User: The target is a roadblock/LC7 domain-containing protein from Hydrogenophaga: MNPSDLFSAAFLRQAAQELQAMIDAAVGIRSAVLATVDGFAVASAQTDGSDSARMAALASSIASIGSVATQEAGLGRCASVTLNTDQGFAVVRQLRRDGHDLVMIGISDGQALLAQVMYQANQFARRLESA

The starting nanobody is: QVQLQESGGGSVQPGGSLTLSCAASGYIDDVLWSGWFRQAPGKENEGVAAIFPAGDYTTYADSVKGRFTISRDNAKDTVYLRMNSLKPEDTAIYYCASNGFPPGSRVSTIYWGQGTQVTVSS

Here is the predicted structure of the unmutated complex.
């Protein structure tokens, strides 16, 4: 994280509100972490006791790998990465707010529908990007 | 309830030093980060410094880099801001903040102190 990456109090309150809204939507998301691109957790919500610092580091790594892959493939900017598993989904979504590059990771349970998880991740990102 | 309390503020001449402390009056589980914010008269609240325990990582606003140092005492849940080479433009109310989980909470919560005044008079 670079010296200019400090967040406003207003943004930090919004991030917590949006994480709470995502969990309250009850679409099977068990945890979500908002992190810097360097892998430091800014805000977190979870129902499963996950290690937020570890999830933030994973989100950063996954986003980085996704960006390399999409650039090598000529696909342009990587907006998100989805891991589809037999026990649920992980969605990593990049976003930008006030000149800061951020990443979120959301983890679902096995009962979630991918479309609902992706919708919630996209709405989370859009709301934080638009102040 | 967890409360944060700042101390160490005061008046100092330009070029002077102060160290701010921020102590928690209760337990915060899994602290994600702690930091200092400031608000000068007529200006917006701005971040000054933050520390992320998971990586022993610190970051600073450009205006204070090289002059201010944030640190954390692992044993005491206390965060410090050492301010050297103070300038009149550092005059502000300084607030500490910690982001972590209250007992039983599923969403990380930012705890704010009540603020301590730092005045650097020319």

Where do they meet?

Model: With each chain numbered sequentially, the site centers on the target's strand from V42 to Q46, flanked by F40, M1, F7 and a helix carrying L12, A16 and Q20. The binder's CDR3 runs along the strand, CDR1 lies beside it and CDR2 covers F40. All structures and binding effects here are computed rather than measured, and may be mistaken.

User: I'm curious whether swapping in L32Y and F101W is predicted to leave the target bound more firmly.

Model: No, far less firmly, by prediction. The binder's L32 normally rests against target A41 and A43, and its F101 against S44 and Q46. With both enlarged, no reliable binding arrangement emerges. Crowding is plausible, but this step cannot separate the swaps.

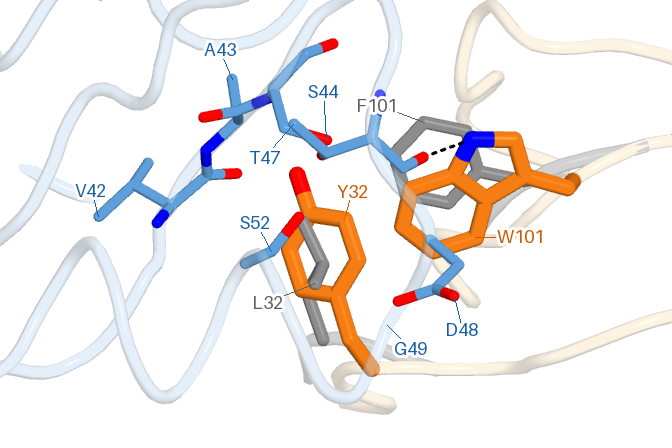
L32Y and F101W near target A43, S44 and T47, with old side chains gray, new ones orange and target residues blue. Here and below, any dashes link polar atoms that lie close in one sampled model; some don't hold up in repeat predictions, and the text doesn't count them.

User: Is predicted binding diminished in the Y57M variant?

Model: No, it is predicted to be about the same. Methionine keeps tyrosine's contact with target F40 and also reaches M1, so a ring seems optional at this CDR2 position. The starting design remains the running best.

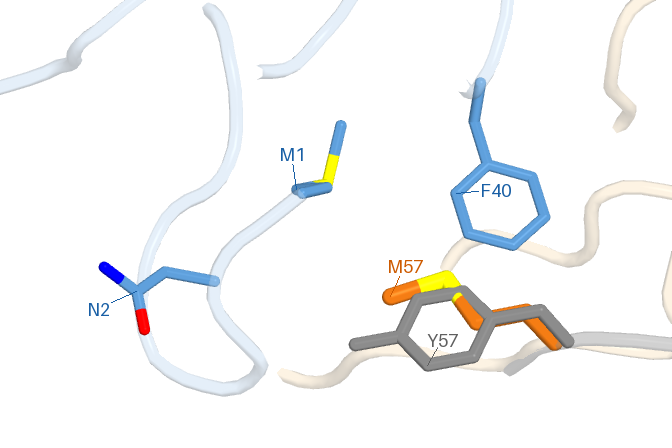
Y57M beside target M1 and F40.

User: If we make L32Y alone, do we lose predicted affinity?

Model: Yes, predicted affinity falls sharply, and the binder's placement becomes uncertain. Leucine fits against two target alanines, A41 and A43, where a long, rigid phenol ring probably lacks room.

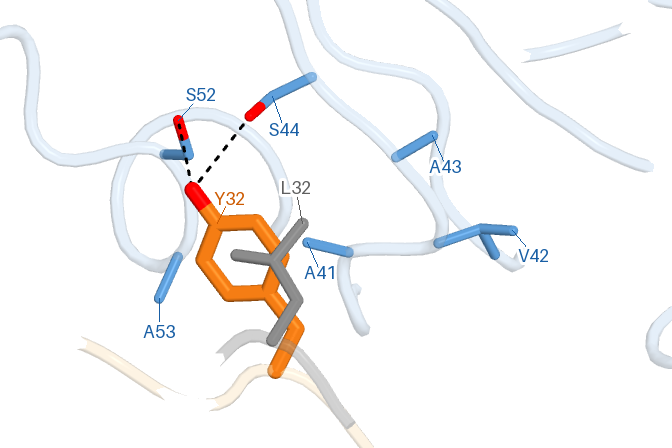
L32Y near target A41 and A43.

User: Is L32Y with N99S predicted to bind more weakly than the running best, or more strongly?

Model: Much more weakly, by prediction, again without a trustworthy structure. The binder's N99 normally hydrogen-bonds to the target's V42 backbone. Shortening it fails to rescue Y32, which is damaging enough to mask serine's own effect.

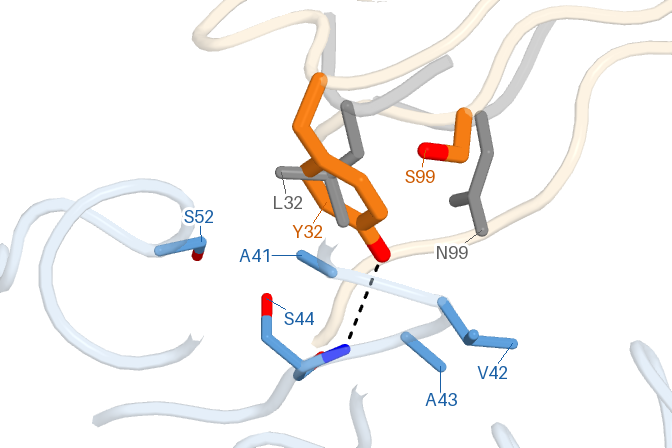
L32Y and N99S near target A41, V42 and A43.

User: I'm deciding whether to order F52K with R106K. Is it expected to bind better or worse?

Model: Worse; predicted binding drops. Binder F52 covers target M1 and F40, whereas lysine only grazes A53. K106 keeps the backbone hydrogen bond to target Q46 but loses arginine's salt bridge to D24. The binder shifts, pulling its L32 and W33 off some contacts. Putting a charge at the greasy M1–F40 patch is one plausible cause.

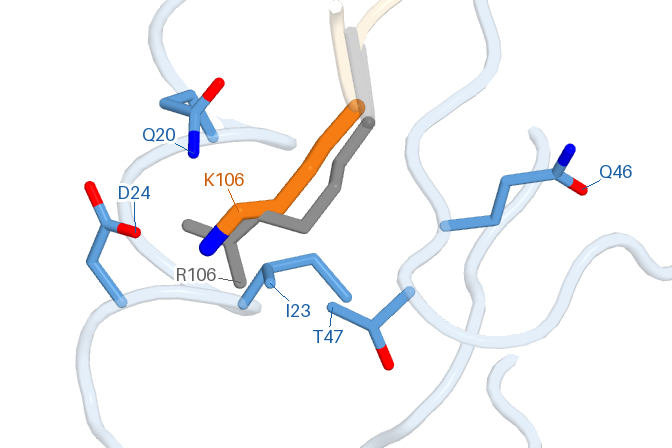
R106K near target D24, Q46 and T47.

User: Is F52W with Y57R predicted to hold the target more firmly than the running best?

Model: No, about as firmly in the prediction, so neither is kept. W52 gives up target M1 but stays on F40, and its ring NH can donate the new hydrogen bond to the A41 backbone. R57 still lies against F40. The swaps could be neutral or offset each other.

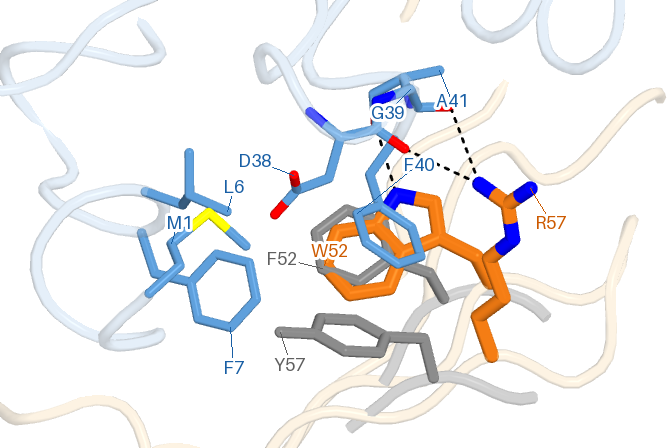
F52W and Y57R around target M1, F40 and A41.

User: Is computed binding diminished with F52L and F101V?

Model: Yes, greatly, according to the model, which finds no dependable complex. Both binder rings become smaller aliphatic groups, probably covering less of target M1 and F40 on one side and S44 and Q46 on the other. Either loss could dominate.

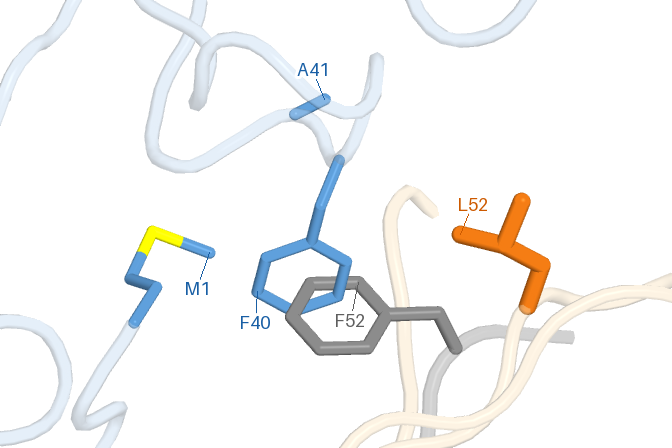
F52L near target M1, F40 and A41.

User: If we make L32Q and T59V, are we expected to lose affinity?

Model: Yes, predicted affinity falls. Polar Q32 leaves the target's alanines to hydrogen-bond with the G49 backbone, while V59 loses M1 and only brushes L6. New contacts appear elsewhere, but binder V107 leaves target A16 and Q20, and the D24 salt bridge breaks. The swaps seem to unseat CDR3 from a distance.

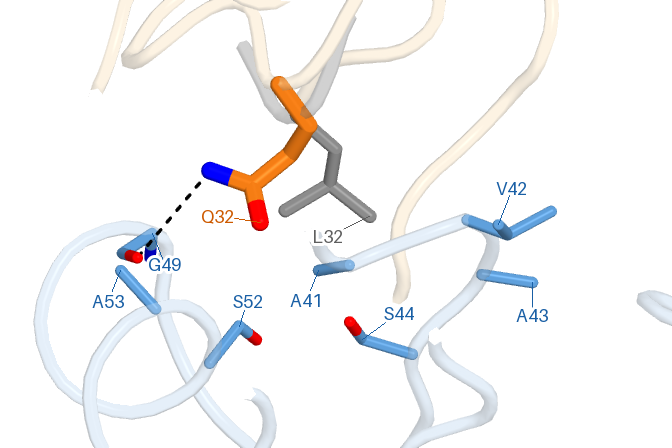
L32Q near target A41, A43 and G49.

User: Would F52W with R106T make predicted binding weaker or stronger?

Model: Stronger, by prediction, and this becomes the running best. W52 again hydrogen-bonds to the target's A41 backbone. T106 gives up the D24 salt bridge but keeps the Q46 backbone bond and contacts with Q46 and T47, while neighboring V107 now reaches target L19. Threonine suits an extended backbone, which may help, though neither swap is isolated.

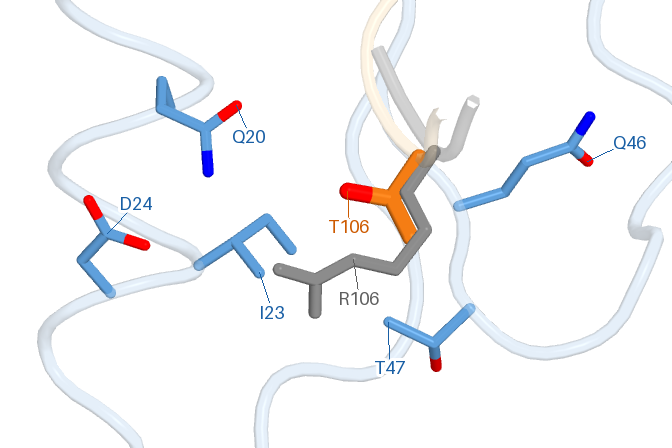
R106T near target D24, Q46 and T47.

User: Suppose I order I110T on top of that. Is it expected to do better or worse?

Model: Better; predicted binding improves, and T110 joins the running best. This CDR3 residue touches target L12 before and after, while binder N99 loses its hydrogen bond to V42 and T59 its contact with L6. The contacts don't explain the gain; perhaps the smaller side chain fits more easily.

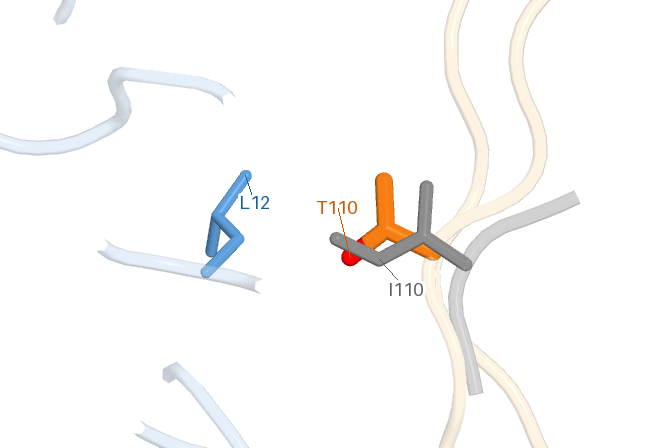
I110T beside target L12.

User: I'm curious whether L32W with V107L is predicted to bind more firmly than the running best.

Model: No, far less firmly, by prediction, with no credible placement. Binder L32 sits against target A43, and V107 nestles among A16, L19 and Q20. Both replacements may overfill their spaces; tryptophan echoes the trouble with tyrosine at 32, so leucine's own effect is unclear.

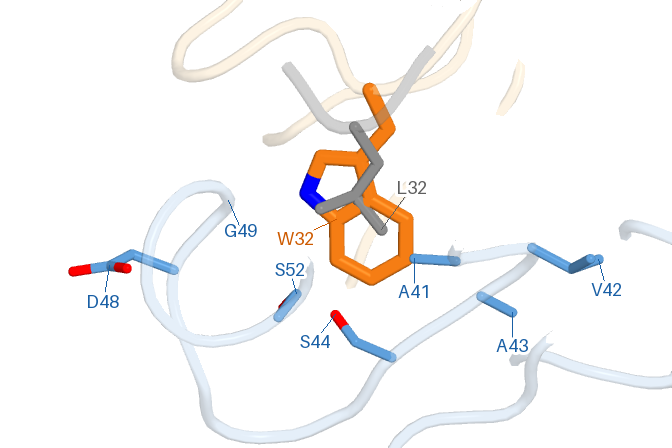
L32W near target A41, A43 and S44.

User: Is modelled binding diminished by T110L?

Model: Yes, the model has it greatly diminished. Leucine still touches target L12, but binder V107 loses L19. Since threonine also beats isoleucine, this position seems to favor a small side chain branched near the backbone over extra hydrophobic bulk.

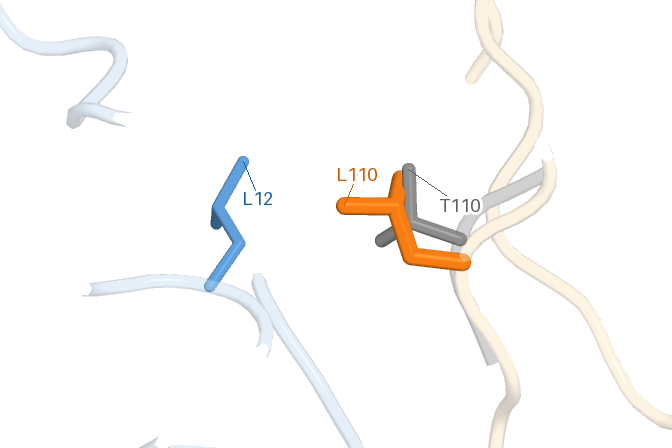
T110L beside target L12.

User: With A50N and V107S, do we lose predicted affinity?

Model: Yes, predicted affinity falls steeply. Binder position 50 has no lasting target contact either way. S107 hydrogen-bonds to the target's Q46 backbone but abandons A16, L19 and Q20, and binder F101 comes off S44 and Q46. Losing valine's nonpolar fit is a likely cause, though N50 could disturb the binder internally.

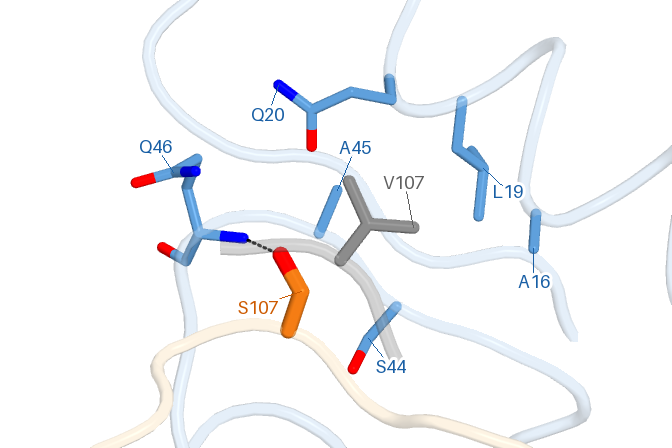
V107S near target A16, L19, Q20 and Q46.

User: Is G55N with P102S expected to bind more weakly or more strongly?

Model: More strongly, the prediction says, and both enter the running best. In CDR2, N55 reaches target F40, which glycine does not. Binder W33 gains F7 and W52 gains M1, although T106 loses some contact with Q46. Neither proline nor serine at 102 steadily touches the target, so any contribution there is probably through CDR3's shape.

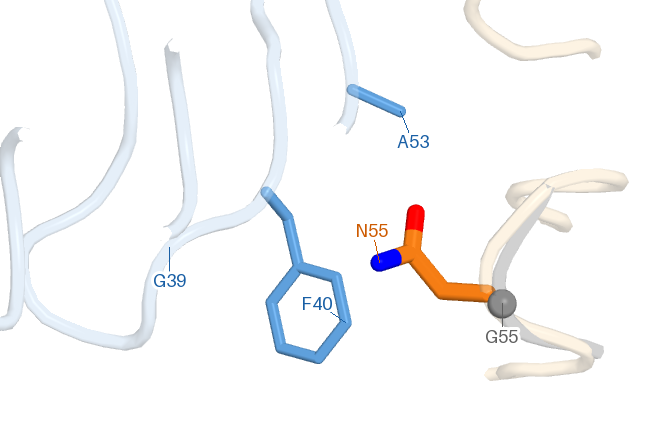
G55N near target G39, F40 and A53.

User: If I order Y57F, is predicted binding better or worse?

Model: Neither; it is predicted to be about the same, so tyrosine stays. Both rings lie against target F40, suggesting the hydroxyl adds little.

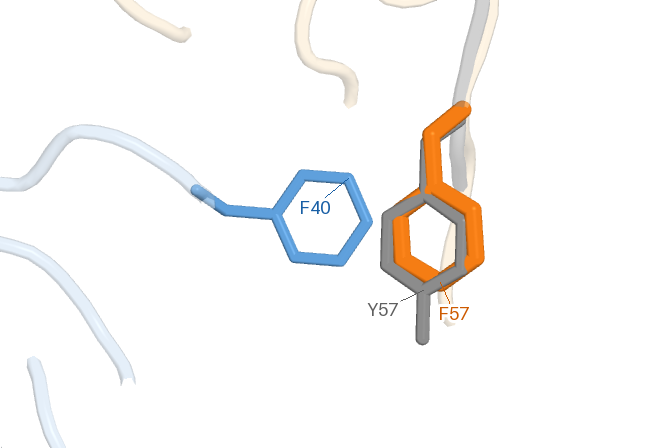
Y57F beside target F40.

User: Is D30Q expected to leave the target bound more firmly?

Model: No, about as firmly in the model, so D30 stays. This CDR1 aspartate only skims target Q46. Glutamine hydrogen-bonds to the S50 and S52 backbones and the S52 side chain, while binder L32 gains A41 and T106 loses T47. Bonds at this edge may simply replace bonds to water.

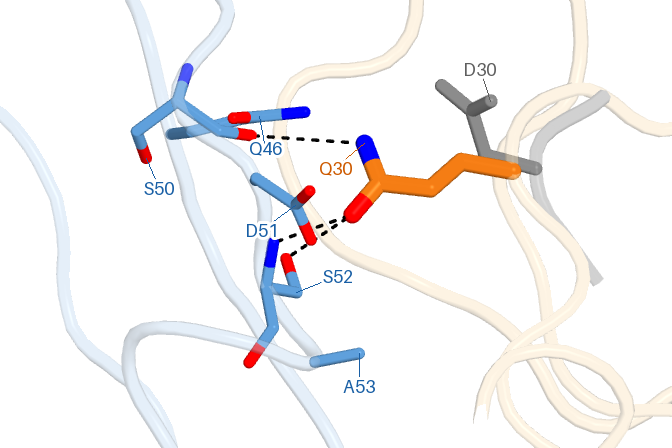
D30Q near target Q46, S50 and S52.

User: Is computed binding diminished with W52Y and T106R?

Model: Yes, predicted binding is diminished. Y52 keeps target F40 but loses M1, F7 and the A41 hydrogen bond. R106 adds contacts with Q46 but leaves T47 and does not restore the D24 salt bridge, while binder F101 loses Q46. Reduced coverage at 52 may matter, but the swaps are entangled.

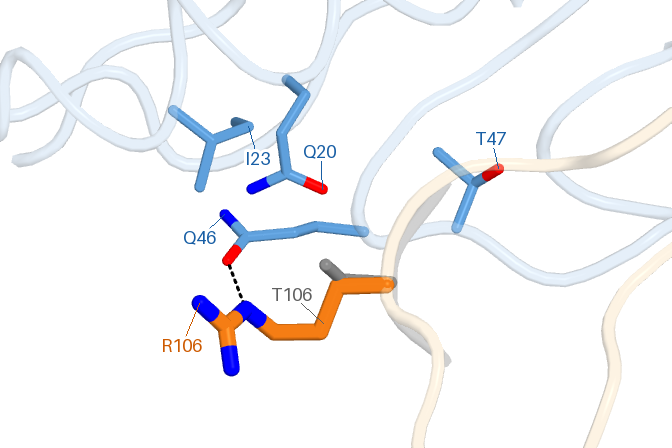
T106R near target Q20, Q46 and T47.

User: Which design is best overall?

Model: The one carrying F52W, G55N, P102S, R106T and I110T, predicted to bind far better than the start, with a confidently modelled interface: QVQLQESGGGSVQPGGSLTLSCAASGYIDDVLWSGWFRQAPGKENEGVAAIWPANDYTTYADSVKGRFTISRDNAKDTVYLRMNSLKPEDTAIYYCASNGFSPGSTVSTTYWGQGTQVTVSS

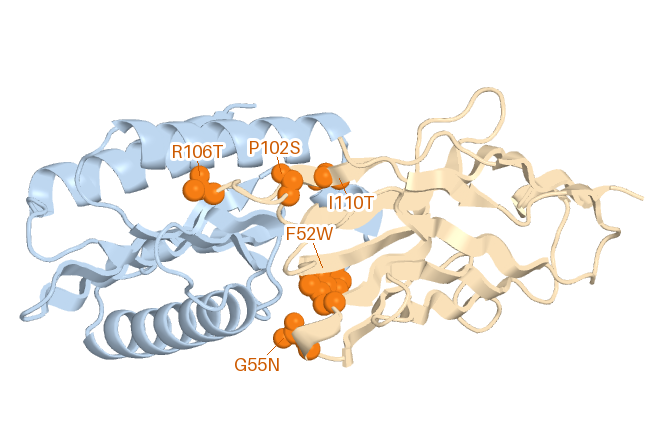
The final complex, with the target pale blue, the binder pale orange and side chains that differ from the start as orange spheres.

User: What does this target want from a binder?

Model: The predictions favor backbone pairing with the target's strand, from binder T106 to Q46 and S108 to S44, plus hydrogen bonds from W33 and W52 to the V42 and A41 backbones. Large aromatics at binder 33 and 52 cover the target's hydrophobic F7, L12, M1 and F40, with N55 also against F40. F101 covers S44 and Q46, and framework F37 and W112 meet F7 and A9.

Elsewhere they favor modest size: leucine at binder 32 against A43, valine at 107 against the helix, and threonine at 110 against L12. Position 57 tolerates several side chains, and neither the D24 salt bridge nor extra hydrogen bonds from 30 appear necessary.

The clearest things to avoid are tyrosine at 32 and leucine at 110. On the weaker evidence of paired swaps, the predictions also disfavor tryptophan or glutamine at 32, lysine, leucine or tyrosine at 52, and resizing 101 or 107.